User: The target is a DUF4326 domain-containing protein, and the binder is a nanobody, numbered sequentially along its chain.

Target: MIAAPRRPEVLNARVVGKSRPGAVYIGRPGPWGNPFSIGKHGSRDEVIAAYIGWLHDNPDVVARARRDLRGLDLICWCAPASCHGHILRDLALGNPLPPREAPRQPRLL

Starting binder: QLQLVESGGGLVQAGGSMRLSCAASRNIRYYLVGWHRQAPGKQRELVAKILVYVTNYADSVKGRFTISRDNTKNTVYLQMNSLKVEDTAVYYCAAIEVERNETYWGQGTQVTVSS

Advisor: All structures and outcomes here are computed rather than measured, with each effect judged by comparing predicted interfaces.

User: Trial 1 makes Tyr31→Phe in the binder's CDR1 and Glu97→Asp in its CDR3. Neither original residue touches the target consistently. What happens?

Advisor: Predicted affinity increases, and both mutations enter the running best. The new residues also lack steady contacts, and binder Tyr53 stops touching target Ala49, so the contacts don't explain the gain.

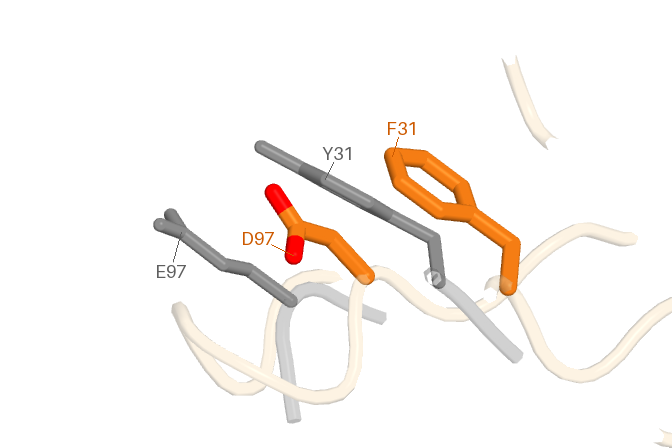
Tyr31→Phe and Glu97→Asp, with old side chains gray and new ones orange; target residues, blue in close-ups, are too distant to appear here. Here and below, any dashes link polar atoms that lie close in one sampled model; only those that persist from model to model count as bonds in the text.

User: Trial 2 pairs Val52→Leu in CDR2 with Val98→Leu in CDR3. Val52 rests against target Phe36, Ala50 and Gly53, and Val98 against target Phe36 and His41. How does it fare?

Advisor: This variant is far less likely to bind, by the model, and is dropped. No reliable bound arrangement emerges. Leucine may be too long for one or both sites.

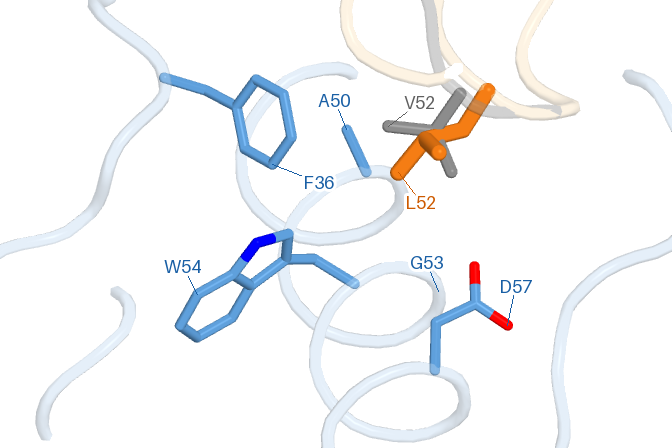
Val52→Leu beside target Phe36, Ala50 and Gly53.

User: Trial 3 makes Ile96→Thr and Val98→Thr in CDR3. Ile96 has no regular partner, while Val98 meets target Phe36 and His41. What is the result?

Advisor: The pair increases predicted affinity and is carried forward. Thr98 keeps both contacts, and binder Asn101 gains a hydrogen bond to target His41. Threonine offers valine's shape with a hydroxyl, which may suit this partly polar spot, though neither mutation can be credited alone.

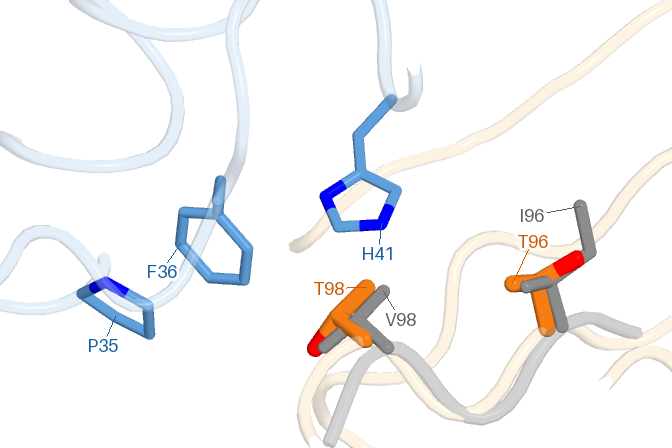
Val98→Thr and Ile96→Thr with target Pro35, Phe36 and His41.

User: What about trial 4, Leu32→Ile in CDR1 with Asn101→Thr in CDR3? Leu32 lies against target His41, and Asn101 hydrogen-bonds to that histidine and touches target Lys40.

Advisor: Predicted affinity decreases sharply, so the running best stands. The model cannot place this binder with confidence. Both replacements branch close to the backbone, and either might disturb the fit around target His41.

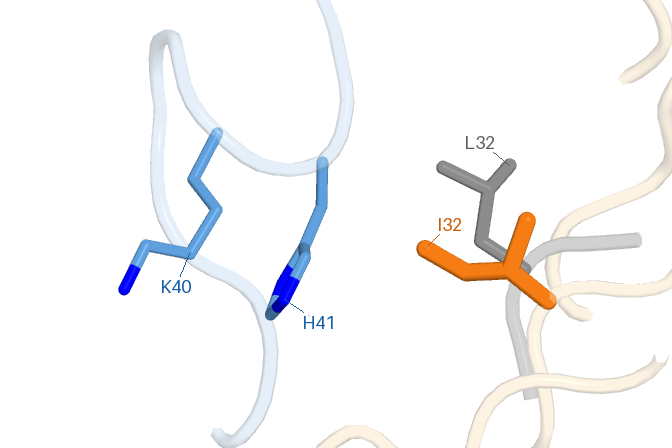
Leu32→Ile near target Lys40 and His41.

User: Trial 5 is Asn56→Ser in CDR2. Asn56 touches target Glu46 and Arg107, and hydrogen-bonds to Glu46 and the backbone of target Leu108. What changes?

Advisor: By the model, the binder is more likely to bind, and Ser56 joins the running best. It keeps the Glu46 hydrogen bond and sits against target Arg107 and Leu109. Binder Val54 now reaches target Arg107, and framework Lys62 meets target Leu108. The smaller side chain probably lets the target's C-terminal tail settle closer.

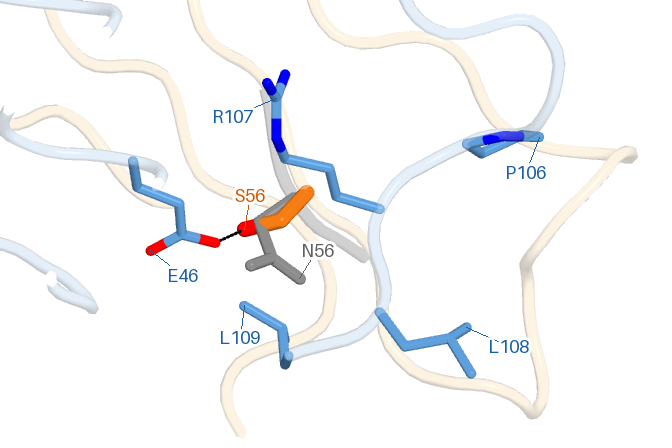
Asn56→Ser with target Glu46, Arg107, Leu108 and Leu109.

User: Trial 6 makes Leu32→Thr alone, replacing the leucine against target His41. What is predicted?

Advisor: A large decrease in predicted affinity, so Leu32 stays. Thr32 hydrogen-bonds to His41, and binder Leu51 also comes into contact with that ring. The polar bond apparently cannot replace leucine's larger nonpolar surface.

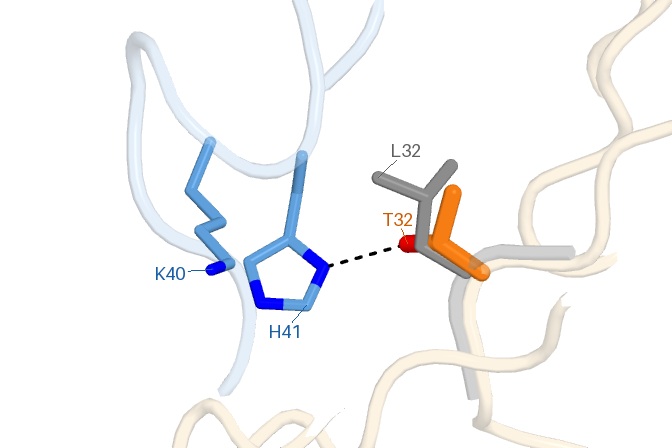
Leu32→Thr near target Lys40 and His41.

User: Trial 7 combines Arg29→Leu in CDR1 and Ala58→Val in CDR2. Arg29 forms a salt bridge with target Asp57, and Ala58 grazes target Leu109. How does that go?

Advisor: The model finds binding much less likely, and neither mutation is kept. There is no trustworthy complex to inspect. Losing the charge at 29 or adding bulk at 58 could be responsible.

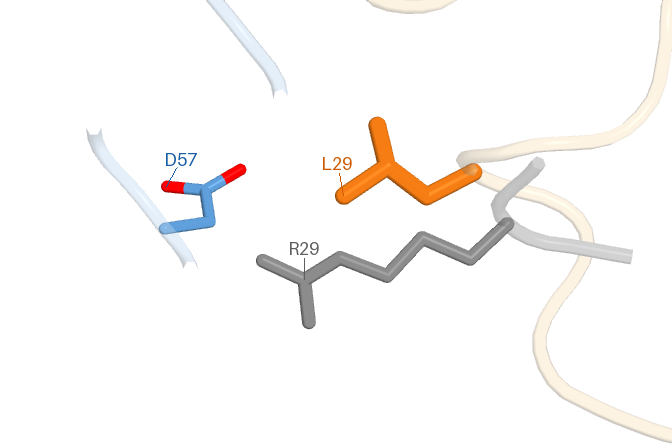
Arg29→Leu beside target Asp57.

User: Trial 8 joins Leu32→Thr with Tyr57→Thr in CDR2. Leu32 contacts target His41, while Tyr57 leans on target Pro106 and makes backbone-to-backbone hydrogen bonds with target Arg107 and Leu109. What follows?

Advisor: Predicted affinity decreases greatly, and the pair is discarded. The binder's placement is uncertain. Leu32→Thr is already very costly alone, so this says little about Thr57.

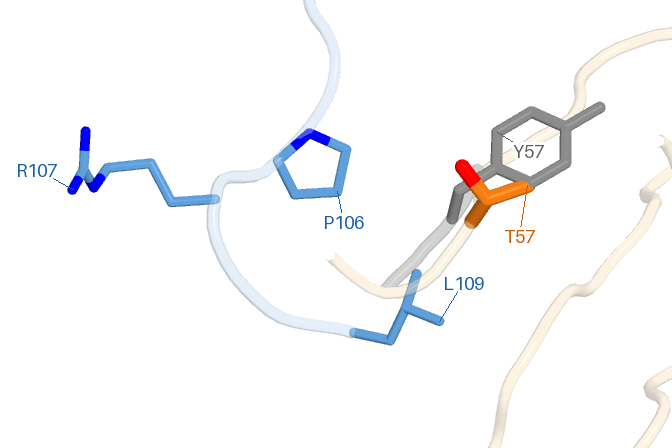
Tyr57→Thr with target Pro106, Arg107 and Leu109.

User: Trial 9 makes Val54→Ile in CDR2 and Thr98→Gly. Val54 touches target Glu46, Ala49, Ala50 and Arg107, and Thr98 touches target Phe36 and His41. What is the effect?

Advisor: Binding becomes far less likely in the model, leaving the running best unchanged. Ile54 trades target Glu46 and Ala50 for target Glu101. Gly98 hydrogen-bonds to His41 through its backbone but loses threonine's packing, and binder Asn101 loses its His41 bond. Extra bulk against the target's helix, a gap at 98, or both may be to blame.

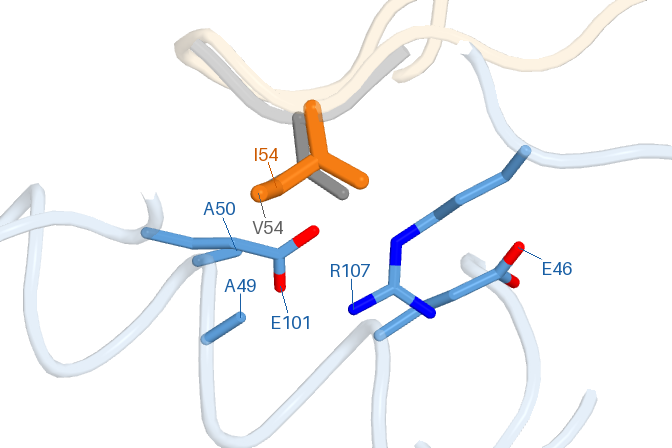
Val54→Ile among target Glu46, Ala49, Ala50, Glu101 and Arg107.

User: And trial 10, Tyr57→Phe with Asn101→Asp? Tyr57 contacts target Pro106, Arg107 and Leu109, and Asn101 hydrogen-bonds to target His41.

Advisor: Predicted affinity is about the same, and the pair is not adopted. Phe57 preserves the packing and backbone bonds, suggesting the hydroxyl is dispensable. Asp101 keeps the His41 bond and adds a salt bridge to target Lys40, without evident net benefit.

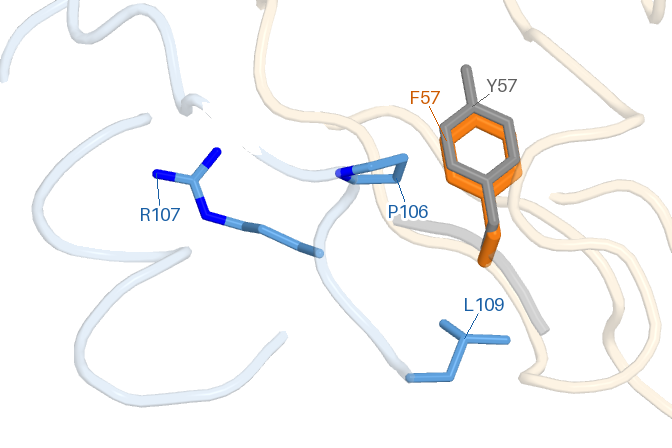
Tyr57→Phe with target Pro106, Arg107 and Leu109.

User: Trial 11 is Ala58→Trp, where the alanine just brushes target Leu109. What does the model say?

Advisor: It rates the variant less likely to bind, so Ala58 remains. Trp58 finds no lasting partner on the target. Its large ring seems to add nothing, but the contacts offer no clear cause for the decline.

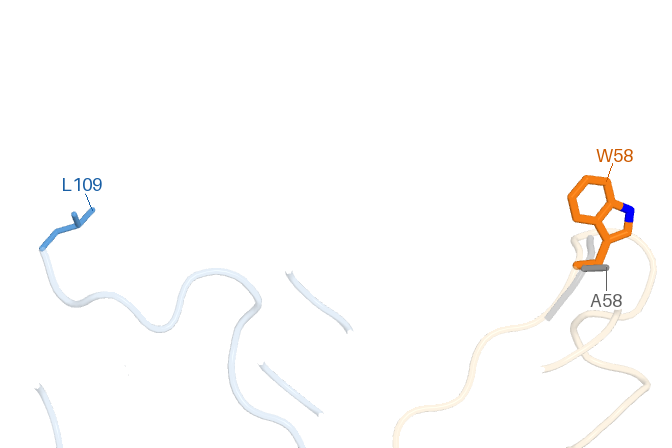
Ala58→Trp near target Leu109.

User: Trial 12 makes Ser56→Asn and Asn101→Thr. Ser56 bonds to target Glu46 and touches target Arg107 and Leu109, while Asn101 bonds to target His41. How does it compare?

Advisor: Predicted affinity decreases steeply, and both are set aside. Asn56 retains only the Glu46 bond, binder Tyr57 loses its backbone bonds to the tail, and binder Val54 leaves Arg107. Thr101 touches target Lys40 but makes no His41 bond. The loosened tail fits the preference for serine in trial 5, though Thr101 may contribute to the loss.

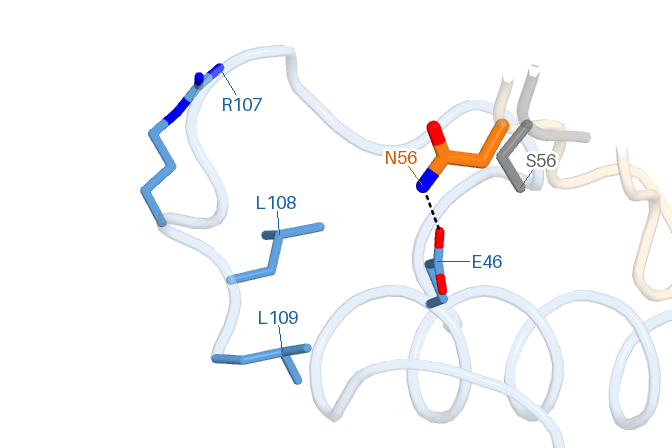
Ser56→Asn with target Glu46, Arg107, Leu108 and Leu109.

User: Trial 13 is Leu51→Tyr in CDR2, where leucine nestles against target Phe36 and Ala50. What happens?

Advisor: The variant is much less likely to bind, by the model, and Leu51 is retained. No dependable binding orientation appears. A rigid ring with a polar tip is probably a poor fit for this nonpolar patch.

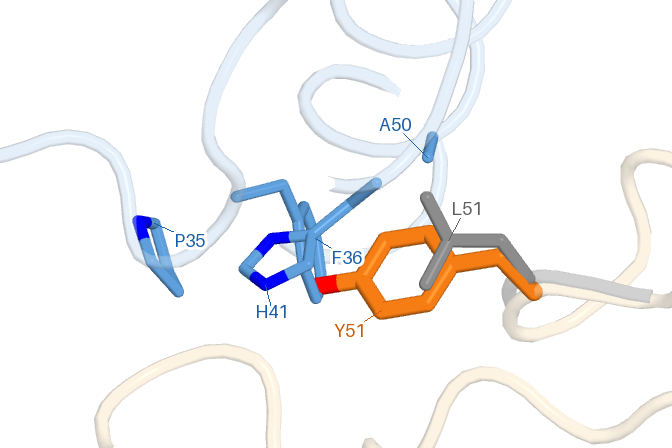
Leu51→Tyr, laid onto the earlier design's pose, with target Pro35, Phe36, His41 and Ala50.

User: Trial 14 combines Leu32→His and Val54→Thr. Leu32 meets target His41, and Val54 meets target Glu46, Ala49, Ala50 and Arg107. What comes of it?

Advisor: There is a large decrease in predicted affinity, and the running best holds. The binder docks differently, with His32 hydrogen-bonding to target Glu101, and Thr54 touching target Arg44 and bonding to target Asp45. Making two nonpolar contacts polar may undermine the original arrangement.

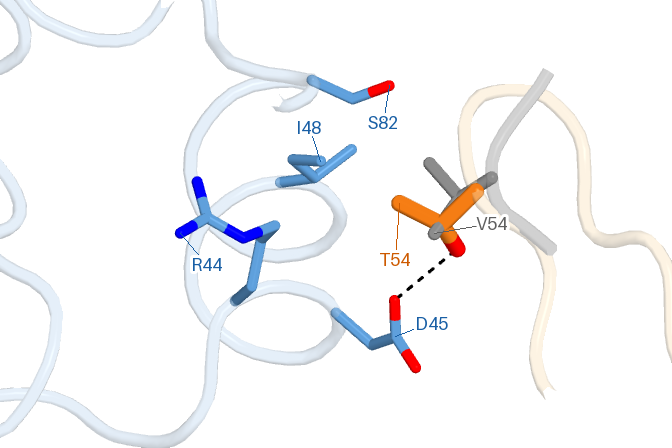
Val54→Thr, with the old binder laid onto the new pose, near target Arg44, Asp45, Ile48 and Ser82.

User: Trial 15 makes Leu32→Met and Val52→Ile. Leu32 touches target His41, and Val52 touches target Phe36, Ala50 and Gly53. What is the outcome?

Advisor: Predicted affinity decreases markedly, so neither is carried forward. Both new residues keep those partners, but binder Tyr30 loses its contact with target Phe36 and its hydrogen bond to target Asp57. Binder Val54 also moves from target Arg107 to Pro103. Even modest changes of shape here may displace neighbors.

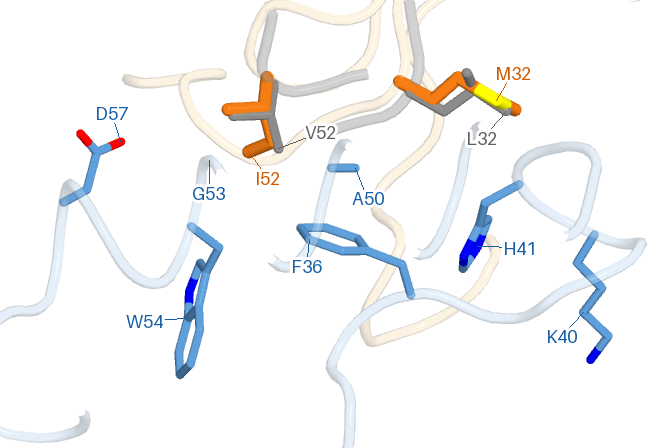
Val52→Ile and Leu32→Met with target Phe36, His41, Ala50 and Gly53.

User: How about trial 16, Thr98→Tyr, at the threonine against target Phe36 and His41?

Advisor: By the model, binding is far less likely, and Thr98 stays. Tyr98 keeps both contacts and adds target Pro35, while binder Leu51 reaches His41. However, binder Asn101 loses its His41 hydrogen bond, suggesting that the bulky ring disrupts how CDR3 sits around the histidine.

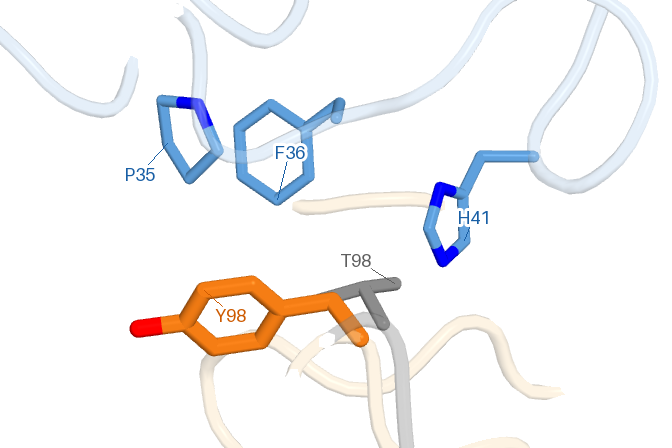
Thr98→Tyr beside target Pro35, Phe36 and His41.

User: Trial 17 pairs Arg29→Tyr with Ser56→Glu. Arg29 has its salt bridge to target Asp57, and Ser56 contacts target Glu46, Arg107 and Leu109. What results?

Advisor: Predicted affinity decreases strongly, and the pair is rejected. The binder shifts, separating its Leu32 from target His41 and its Leu46 from target Leu109. Tyr29 lies against target Trp54 and hydrogen-bonds to Asp57. Glu56 forms a salt bridge with target Arg104 but sits close to Glu46, where the like charges probably repel.

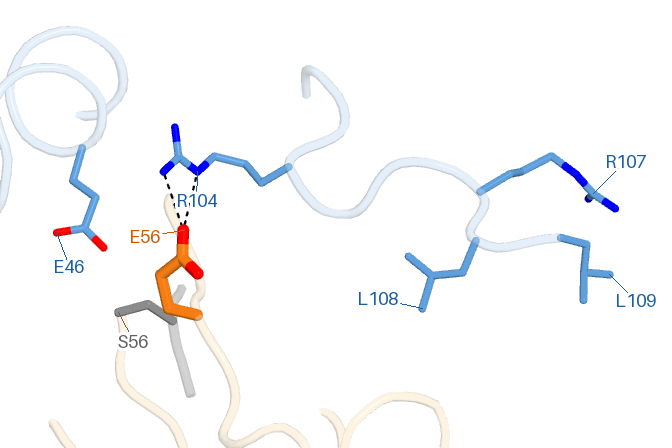
Ser56→Glu with target Glu46, Arg104, Arg107 and Leu109.

User: Trial 18 makes Ser56→Glu alone, replacing the serine that bonds to target Glu46 and touches the tail. How does it do?

Advisor: It is much less likely to bind, according to the model, so Ser56 is kept. Glu56 again presses against Glu46. Binder Leu46 and Lys49 lose target Leu109, and binder Val54 loses target Arg107. This mutation suffices for a large loss, plausibly through both repulsion and crowding of the tail.

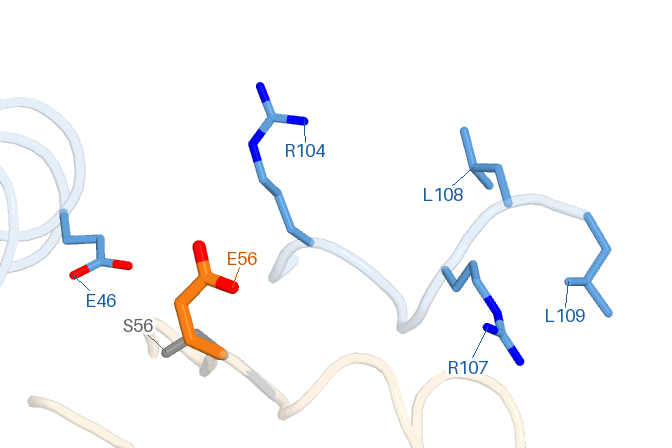
Ser56→Glu near target Glu46, Arg104, Arg107 and Leu109.

User: Trial 19 is Tyr30→Asn in CDR1. Tyr30 rests on target Phe36 and Trp54 and hydrogen-bonds to target Asp57. What is the effect?

Advisor: Predicted affinity is essentially unchanged, and the running best keeps Tyr30. Asn30 only skims the two aromatic rings, and binder Arg29 loses its salt bridge to Asp57. These contacts apparently matter less than they look, which also cautions against blaming trial 7 on that bridge alone.

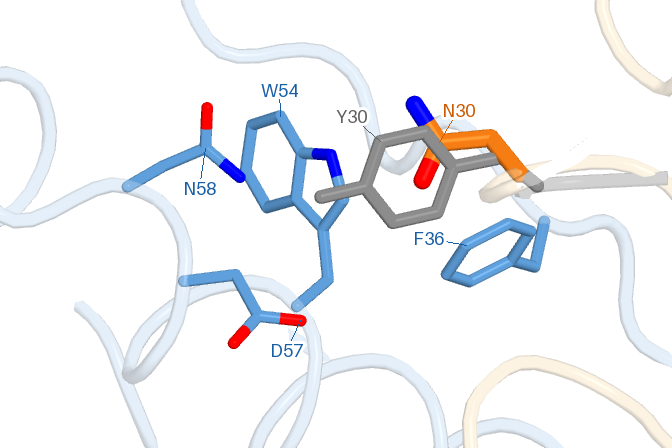
Tyr30→Asn with target Phe36, Trp54, Asp57 and Asn58.

User: Which design is best overall, and what does this target want from a binder?

Advisor: The best is the design from trial 5, carrying Tyr31→Phe, Asn56→Ser, Ile96→Thr, Glu97→Asp and Val98→Thr. Its predicted affinity is far above the start's, and its interface is confidently modelled.

Final binder: QLQLVESGGGLVQAGGSMRLSCAASRNIRYFLVGWHRQAPGKQRELVAKILVYVTSYADSVKGRFTISRDNTKNTVYLQMNSLKVEDTAVYYCAATDTERNETYWGQGTQVTVSS

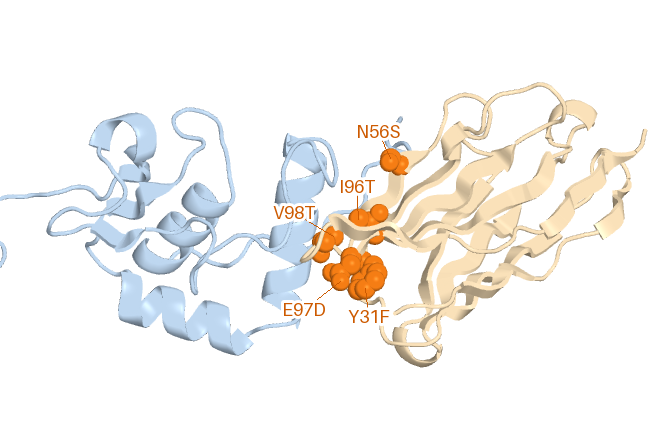
The final complex, with the target pale blue, the binder pale orange and side chains that differ from the start as orange spheres.

The predictions favor closely fitted aliphatic side chains at the center of the interface: binder Leu32 against target His41, and binder Leu51, Val52 and Val54 across target Phe36 and the helix around Ala50. Single mutations support both leucines, while the evidence for the valines comes from pairs. Around target His41, they favor a compact threonine at binder position 98 and a hydrogen-bonding asparagine or aspartate at 101.

Near target Glu46, they favor a small, neutral serine at binder position 56, alongside a salt bridge from binder Lys49, which no trial mutates. The target's tail can then pair with the backbone of binder position 57, where either tyrosine or phenylalanine appears to serve. Binder position 30 tolerates asparagine as well as tyrosine.

In the binder, the predictions argue against a short polar residue at 32, large rings at 51, 58 or 98, and glutamate at 56. An added contact is no assurance of higher predicted affinity, particularly when the fit around target His41 or the tail is disturbed.